# Changes to a minibinder against PrcB C-terminal

The target was PrcB C-terminal, from Flavobacterium.

Target sequence: MKKILLLFTGLLLVACSDDATTVASAPQDQNVNFQLVGKGNLYGGSSENISQQNLVINSQTEWDALKAAMDAVNNTTYQFTQTDVDFEHYQVLAIFDEVKMSGGWTIDITDIAENQQNLLVNLDNIKTGDATTVITQPFEIVKIKRTGKPIVFE

Starting binder, 73 residues: QPSSLNPEQERQLRQISRQQAEFVRQMQASGEAEGLTRPEQNQVFVERNPGIREQMEELARAQEENRERRRQQ

Computed backbone of the complex, before any changes:
């Protein structure tokens, strides 16, 4: 009698691991440097009225409007660095997470990678909350040199 | 980017936000906010409103459950 144990082994384990490893180990991407402008949480109890969104800011007018919105309740942008942006050569990426009900959250640009077609902006929550009960909204804002490529958030 | 909260939970969050803003305005007008940062003033609201604290904790659990579900996909 022939046993069908080979189907179980071949179907489940080996191909998925090797394929995942191969994909993960061979990106064609180049790392892109970015400069921090501001990173933290909004503490206005969500009254800043900023939705969860990922923004590409290409002009002084857009940049001034975002700063005004972030400062609607508190002086959040007062602590920002590198706020003078040369929009001829730079653009701003502004990442707003959804509102949280605790402190201890971050939203993080973990990497920016350039491939043949796009800039890939990778996002994660490196810190995922603490035991406090408080309305917060994580953000990270950076500037990058323009590449002329579309920006994709992942 | 899907929200971690359903529409009813989003409404609950917005209601809490409005109540907090009103409470903090009253604290500031009465002078009770003197010497407190805005996060500290917001925390006084939560401390004085146990029902609100419970709602916020429930919303936080809902967000985490949805976040965990997405990570496993």
């Amino acid at each position: 009698m022939k046993k069908i144990l080979l189907l179980f082994t071949g179907l489940l384990l080996v191909a998925c691991s090797d394929d995942a490893t191969t994909v993960a180990s061979a990106p064609q991407d180049q790392n892109v440097n970015f400069q921090l402008v501001g990173k933290g949480n909004l503490y206005g109890g969500s009254s800043e009225n900023i939705s969860q969104q990922n923004l590409v800011i290409n002009s002084q007018t857009e940049w001034d409007a975002l700063k005004a919105a972030m400062d609607a309740v508190n002086n959040t942008t007062y602590q920002f660095t590198q706020t003078d942006v040369d929009f001829e050569h730079y653009q701003v990426l502004a990442i707003f997470d959804e509102v949280k009900m605790s402190g201890g959250w971050t939203i993080d640009i973990t990497d920016i990678a350039e491939n043949q077609q796009n800039l890939l902006v990778n996002l994660d929550n490196i810190k995922t909350g603490d035991a406090t009960t408080v309305i917060t909204q994580p953000f990270e804002i950076v500037k990058i040199k323009r590449t002329g490529k579309p920006i994709v958030f992942e | 980017q899907p929200s971690s909260l359903n529409p009813e939970q989003e409404r609950q969050l917005r209601q809490i936000s409005r109540q907090q803003a009103e409470f903090v305005r009253q604290m500031q007008a009465s002078g009770e906010a003197e010497g407190l940062t805005r996060p500290e003033q917001n925390q006084v609201f939560v401390e004085r409103n146990p029902g609100i604290r419970e709602q916020m904790e429930e919303l936080a659990r809902a967000q985490e459950e949805n976040r965990e579900r997405r990570r496993q996909q």

All structures and outcomes here were computed, and none was measured in the laboratory.

## 1. V46L, A60R and Q63R

This mutant came out far behind the starting design in the prediction. In binder helix 2, V46 had rested against target T133. In helix 3, A60 had grazed target M101, while Q63 had touched E98 and M101 and hydrogen-bonded to the V99 backbone. Two long, charged arginines may have crowded this area, but the mutant had no reliable pose with which to test that idea.

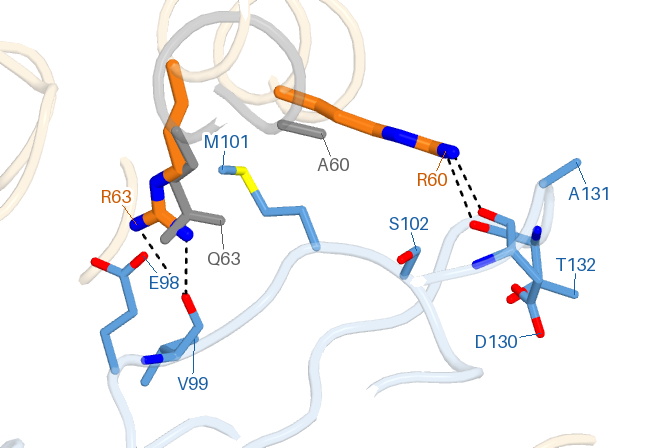
Q63R and A60R near target E98, V99 and M101, with old side chains gray, new ones orange and target residues blue. In every panel, a dashed line is a polar contact in that particular model; the description keeps to bonds found in a majority of the models.

## 2. S17N, R38L and L59V

The modelled interface deteriorated sharply. In binder helix 1, N17 kept the serine's hydrogen bond to target S46 but lost the one to the G45 backbone. L38 added target Y43 to its contact with N74, and V59 still touched target M101. These modest differences did not explain so large a decline.

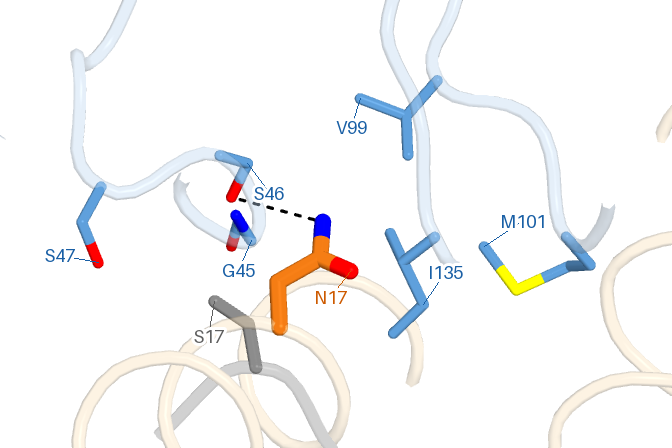
S17N beside target G45, S46 and S47.

## 3. S4K, M56N and E57Q

By the score, this mutant was greatly inferior, and it could not be placed with confidence. Binder S4, in the N-terminal loop, had hydrogen-bonded to target E98, whereas E57 had only brushed T133. Binder M56, in helix 3, had nestled against target M101, T133, V134 and I135. A short, polar asparagine probably suited that largely hydrophobic patch poorly, although its effect was not isolated.

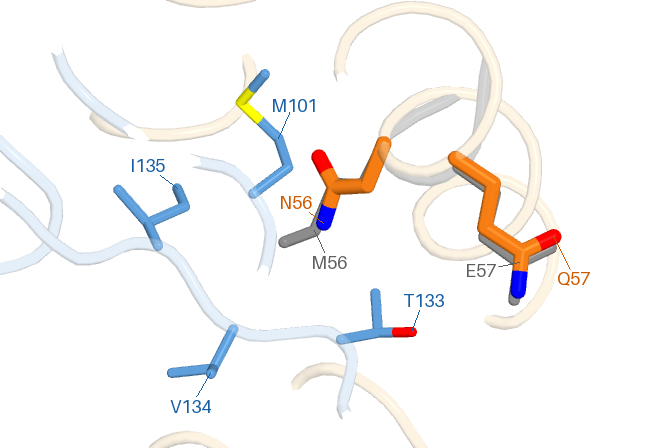
M56N and E57Q near target M101, T133, V134 and I135, with the mutant laid onto the earlier design's pose.

## 4. S3P

The prediction left this mutant level with the starting design, which remained the running best. Serine at this binder loop position had only skimmed target Q52 and E98, and proline still skimmed E98. The serine apparently had little to lose.

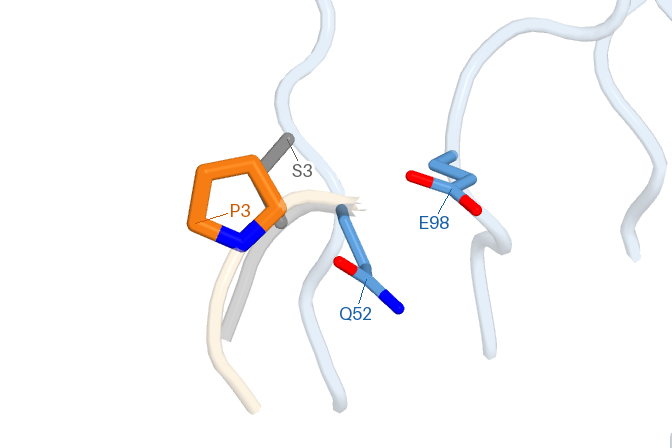
S3P near target Q52 and E98.

## 5. L5Q

This change came out behind in the prediction. Binder L5, also in the loop, had lightly touched target M101, while glutamine lightly touched E98 and V99. A salt bridge appeared between binder R67 and target E98, so the contacts offered no clear explanation. Leucine may have helped to hold the binder's own fold together.

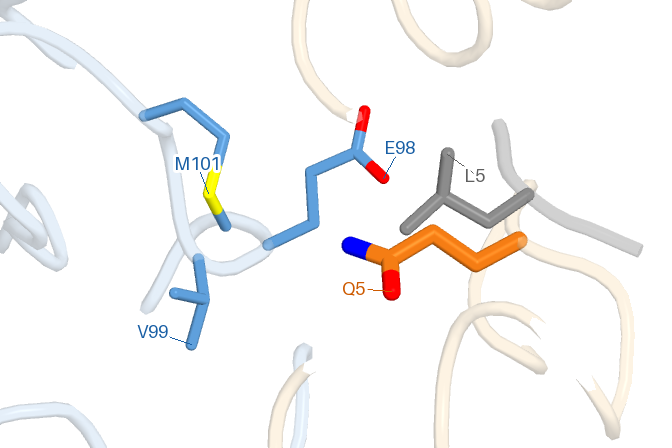
L5Q near target E98, V99 and M101.

## 6. R14D, Q20W and N42Q

The modelled interface improved, and all three changes entered the running best. In binder helix 1, W20 lay against target G45 and I135, which glutamine had hardly reached. In helix 2, N42 had hydrogen-bonded to the target Y43 backbone; the longer Q42 bonded to the I135 backbone and pressed against V134 and I135. Binder D14 gave up a faint contact with target N49. Fuller coverage around I135 plausibly helped, but no single change could be credited.

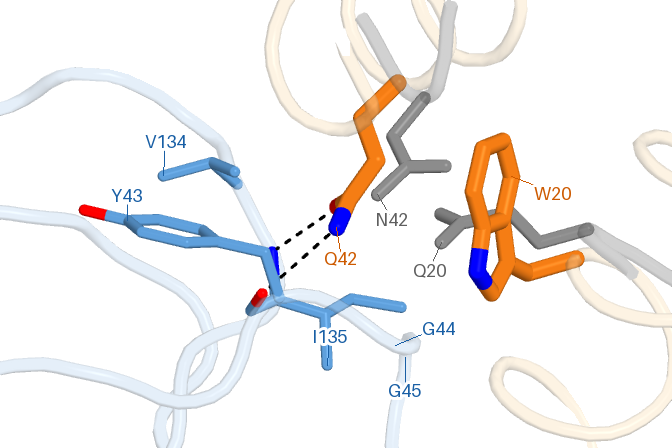
N42Q and Q20W among target Y43, G45, V134 and I135.

## 7. Q1V, S17D and Q42N

This mutant fell far behind the running best in the prediction, and its pose shifted. Binder V1 lost the glutamine's hydrogen bond to target Q52, and D17 lost the serine's bond to target S46. The shorter N42 bonded to the target T133 backbone and no longer held I135. Polar anchors had thus been disturbed in three places, any of which might have mattered.

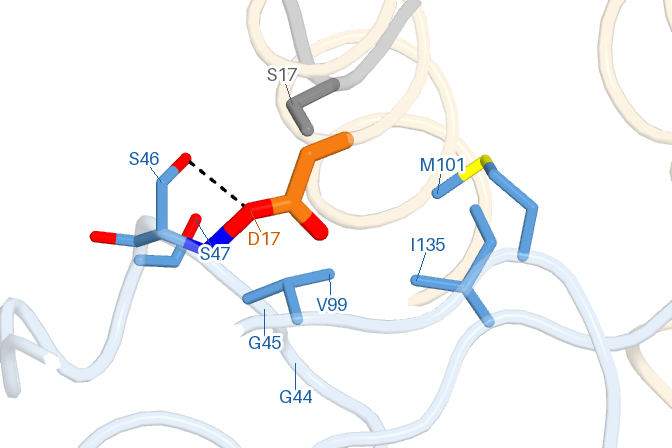
S17D near target G45, S46, V99 and I135.

## 8. R38P

This single change was superior by the score and was carried forward. At the start of binder helix 2, proline kept the arginine's packing against target Y43 and N74 but gave up a hydrogen bond to N74. Binder W20 and Q42 both gained hydrogen bonds to the target Y43 backbone. Proline is well suited to the first turn of a helix, and its rigid ring may have steadied this region.

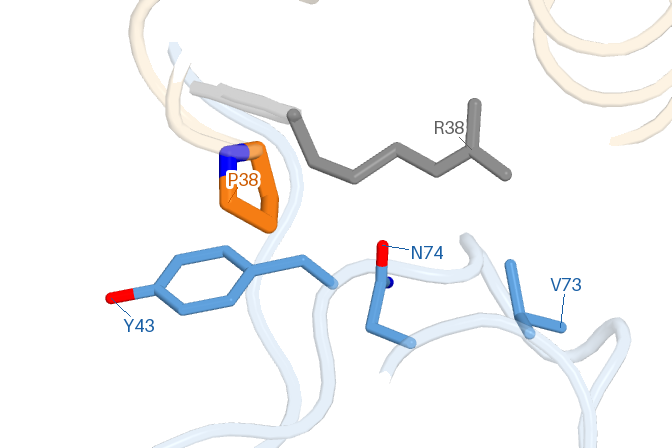
R38P beside target Y43, V73 and N74.

## 9. R67K

The modelled interface was essentially as good as before, and the running best kept arginine. In binder helix 3, lysine preserved the packing on target W105 and the hydrogen bond to the N125 backbone, losing contact with K127. Either long, basic side chain seemed adequate.

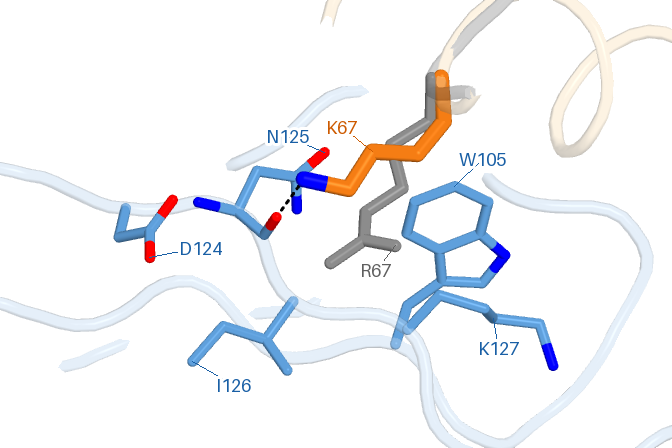
R67K near target W105, N125 and K127.

## 10. Q42I

With this change alone, the modelled interface deteriorated severely. Binder Q42 had linked the backbones of target Y43 and I135 through hydrogen bonds. Isoleucine lay against Y43 and V134 but had no side-chain donor or acceptor. The result suggested that hydrophobic contact could not replace an amide reaching the target's backbone.

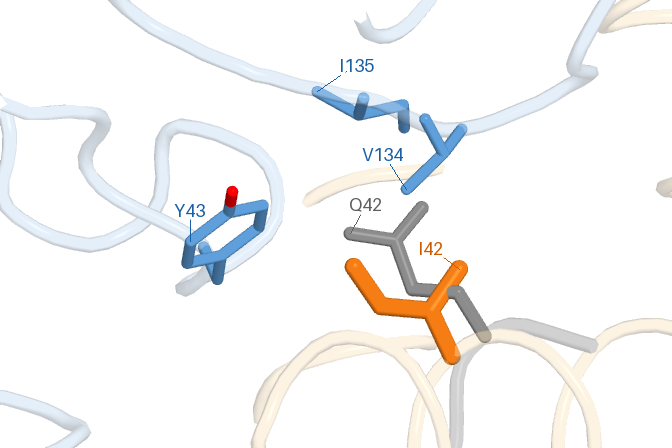
Q42I among target Y43, V134 and I135.

## 11. P38E, Q42F and A60R

The mutant was inferior by the score. Binder E38 kept contact with target Y43 but lost N74. F42 covered target T133, V134 and I135 without the glutamine's hydrogen bonds, a loss that echoed Q42I. Binder R60 touched target M101, as alanine now did, but neighbouring Q63 lost its bond to the M101 backbone.

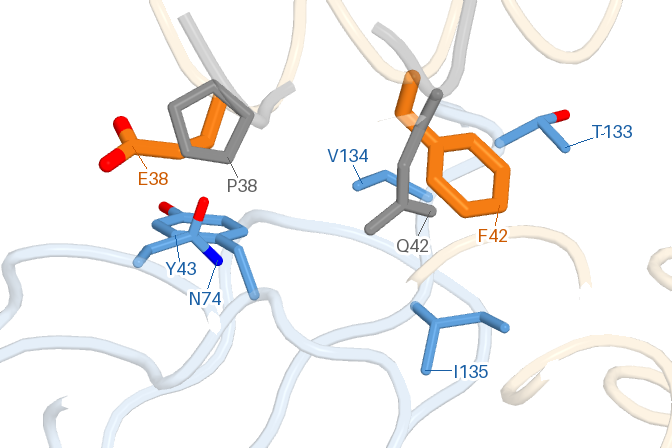
Q42F and P38E near target Y43, N74, T133, V134 and I135.

## 12. L59M, Q63V and R71K

These helix 3 changes put the mutant far behind in the prediction. Binder M59 maintained contact with target M101, and neither residue at position 71 engaged the target steadily. Binder Q63, however, had hydrogen-bonded to the backbones of target V99 and M101 and leaned on K100. The short, nonpolar valine lost all of this, making it the likeliest cause.

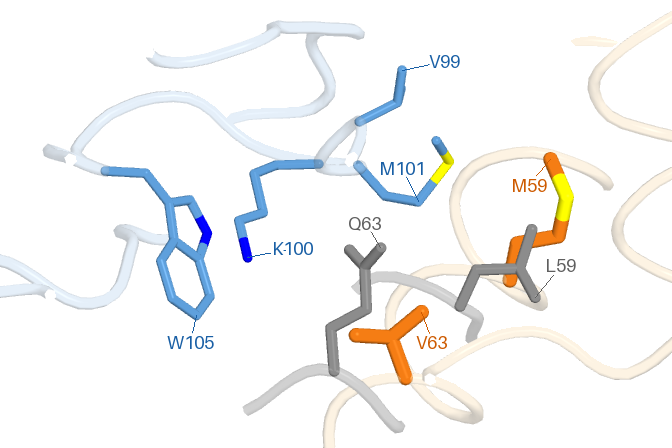
Q63V and L59M near target V99, K100 and M101.

## 13. S3G, Q28A and R53V

The modelled interface deteriorated. Binder G3 lost the hydrogen bond that serine now made to target E98, while A28 and V53 lost light contacts with target V73 and T133, respectively. Binder Q42 also released the target Y43 backbone. The E98 bond was unlikely to be the whole explanation, since R67K had lost it without penalty.

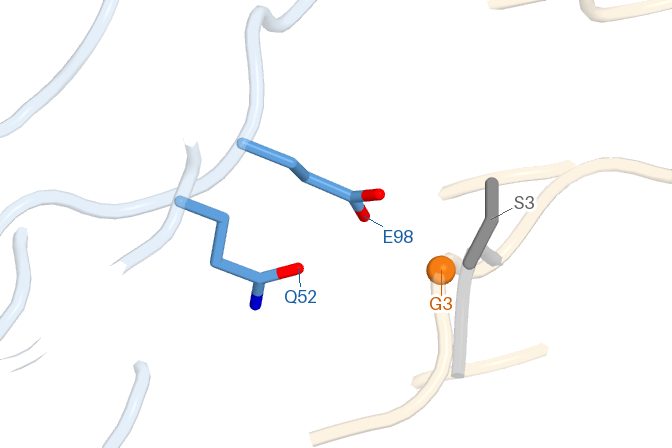
S3G near target Q52 and E98.

## 14. Q1S, S4I and Q63V

The score placed this mutant far below the running best. Binder S1 no longer reached target Q52, and I4 lost the serine's hydrogen bonds to target E98. V63 touched target M101 but made no backbone bonds, and binder L13 came away from target V99 and M101. The binder's hold on this target loop seemed to have loosened from several sides.

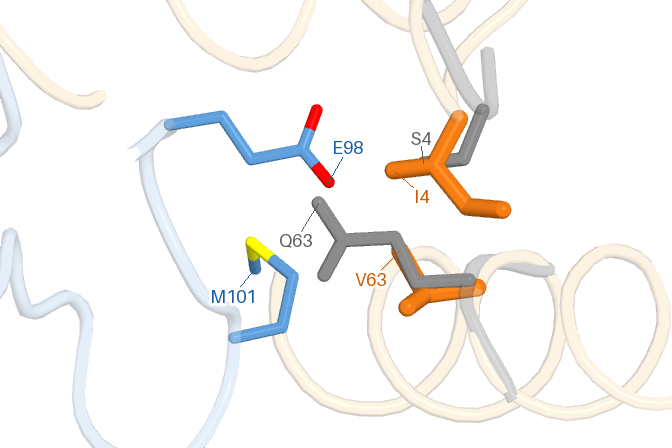
Q63V and S4I near target E98 and M101, with the old binder laid onto the new pose.

## 15. S3K, L13F and I16D

Here the prediction showed a large setback. Binder K3 lost the bond to target E98. In helix 1, F13 added target K100 to the leucine's contacts with V99 and M101, while D16 put a charge where isoleucine had bordered target M101 and I135. Binder S17 and W20 lost backbone bonds to target G45 and Y43. The bulkier ring, or a carboxylate beside nonpolar residues, may have unsettled the helix.

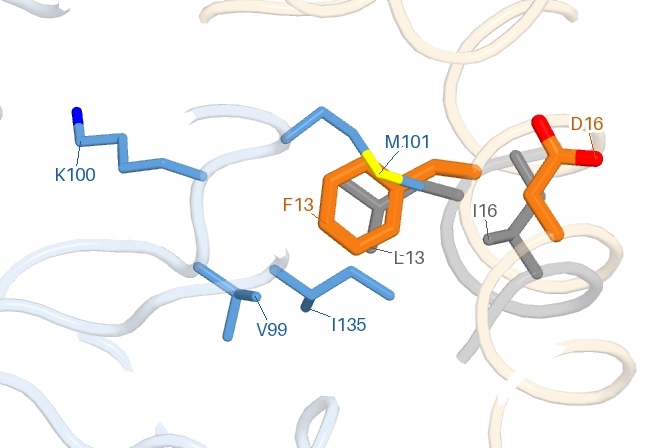
L13F and I16D near target V99, K100, M101 and I135.

## 16. V24Q, M27L and E64A

This mutant came out ahead in the prediction and became the running best. In binder helix 1, Q24 hydrogen-bonded to target N74, where valine had made no steady contact; position 27 stayed clear of the target. In helix 3, A64 gave up a salt bridge with target K127, while binder R67 gained one with target D124. The new polar contacts may have outweighed the loss, although the changes were not tested separately.

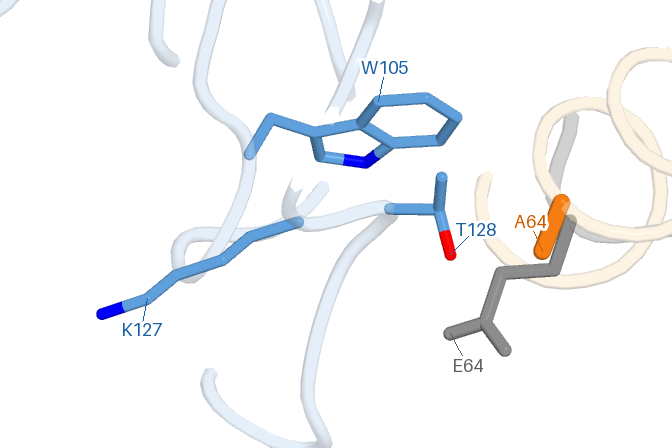
E64A near target W105, K127 and T128.

## What the predictions favored

Mutant 16 was the best design overall, carrying R14D, Q20W, V24Q, M27L, R38P, N42Q and E64A. Its interface was confidently modelled and far superior to the start by the score.

Final binder: QPSSLNPEQERQLDQISRQWAEFQRQLQASGEAEGLTPPEQQQVFVERNPGIREQMEELARAQAENRERRRQQ

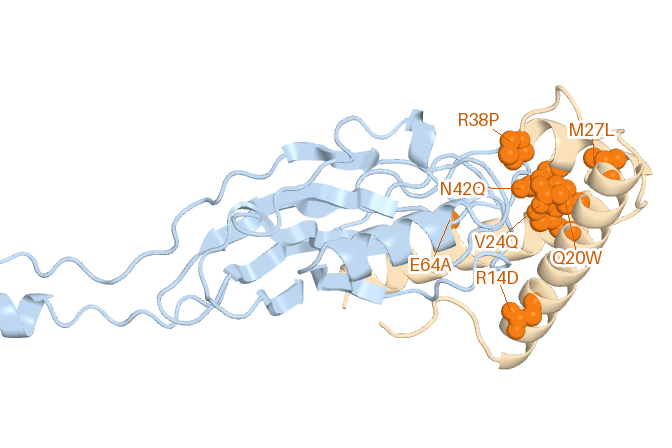
The final complex, with the target pale blue, the binder pale orange and side chains that differ from the start as orange spheres.

The predictions favored nonpolar cover for target V99, M101, V134 and I135, supplied by binder L13, I16, W20, M56, L59 and A60. Around this patch, they favored glutamines long enough to reach the target's backbone: binder Q42 for Y43 and I135, and Q63 for V99 and M101. Single changes supported glutamine at 42 and proline at 38, against target Y43 and N74; the case for Q63 rested on combined changes.

At the edges, the favored design had small serines at binder positions 4 and 17, facing target E98 and G45, a glutamine at 24 for target N74, and a long, basic residue at 67 beside target W105 and N125. The predictions argued against isoleucine at 42 and glutamine at 5. Less directly, they disfavored replacing Q63 or either of those serines, and putting short polar or charged residues at 16 or 56, against the target's hydrophobic patch.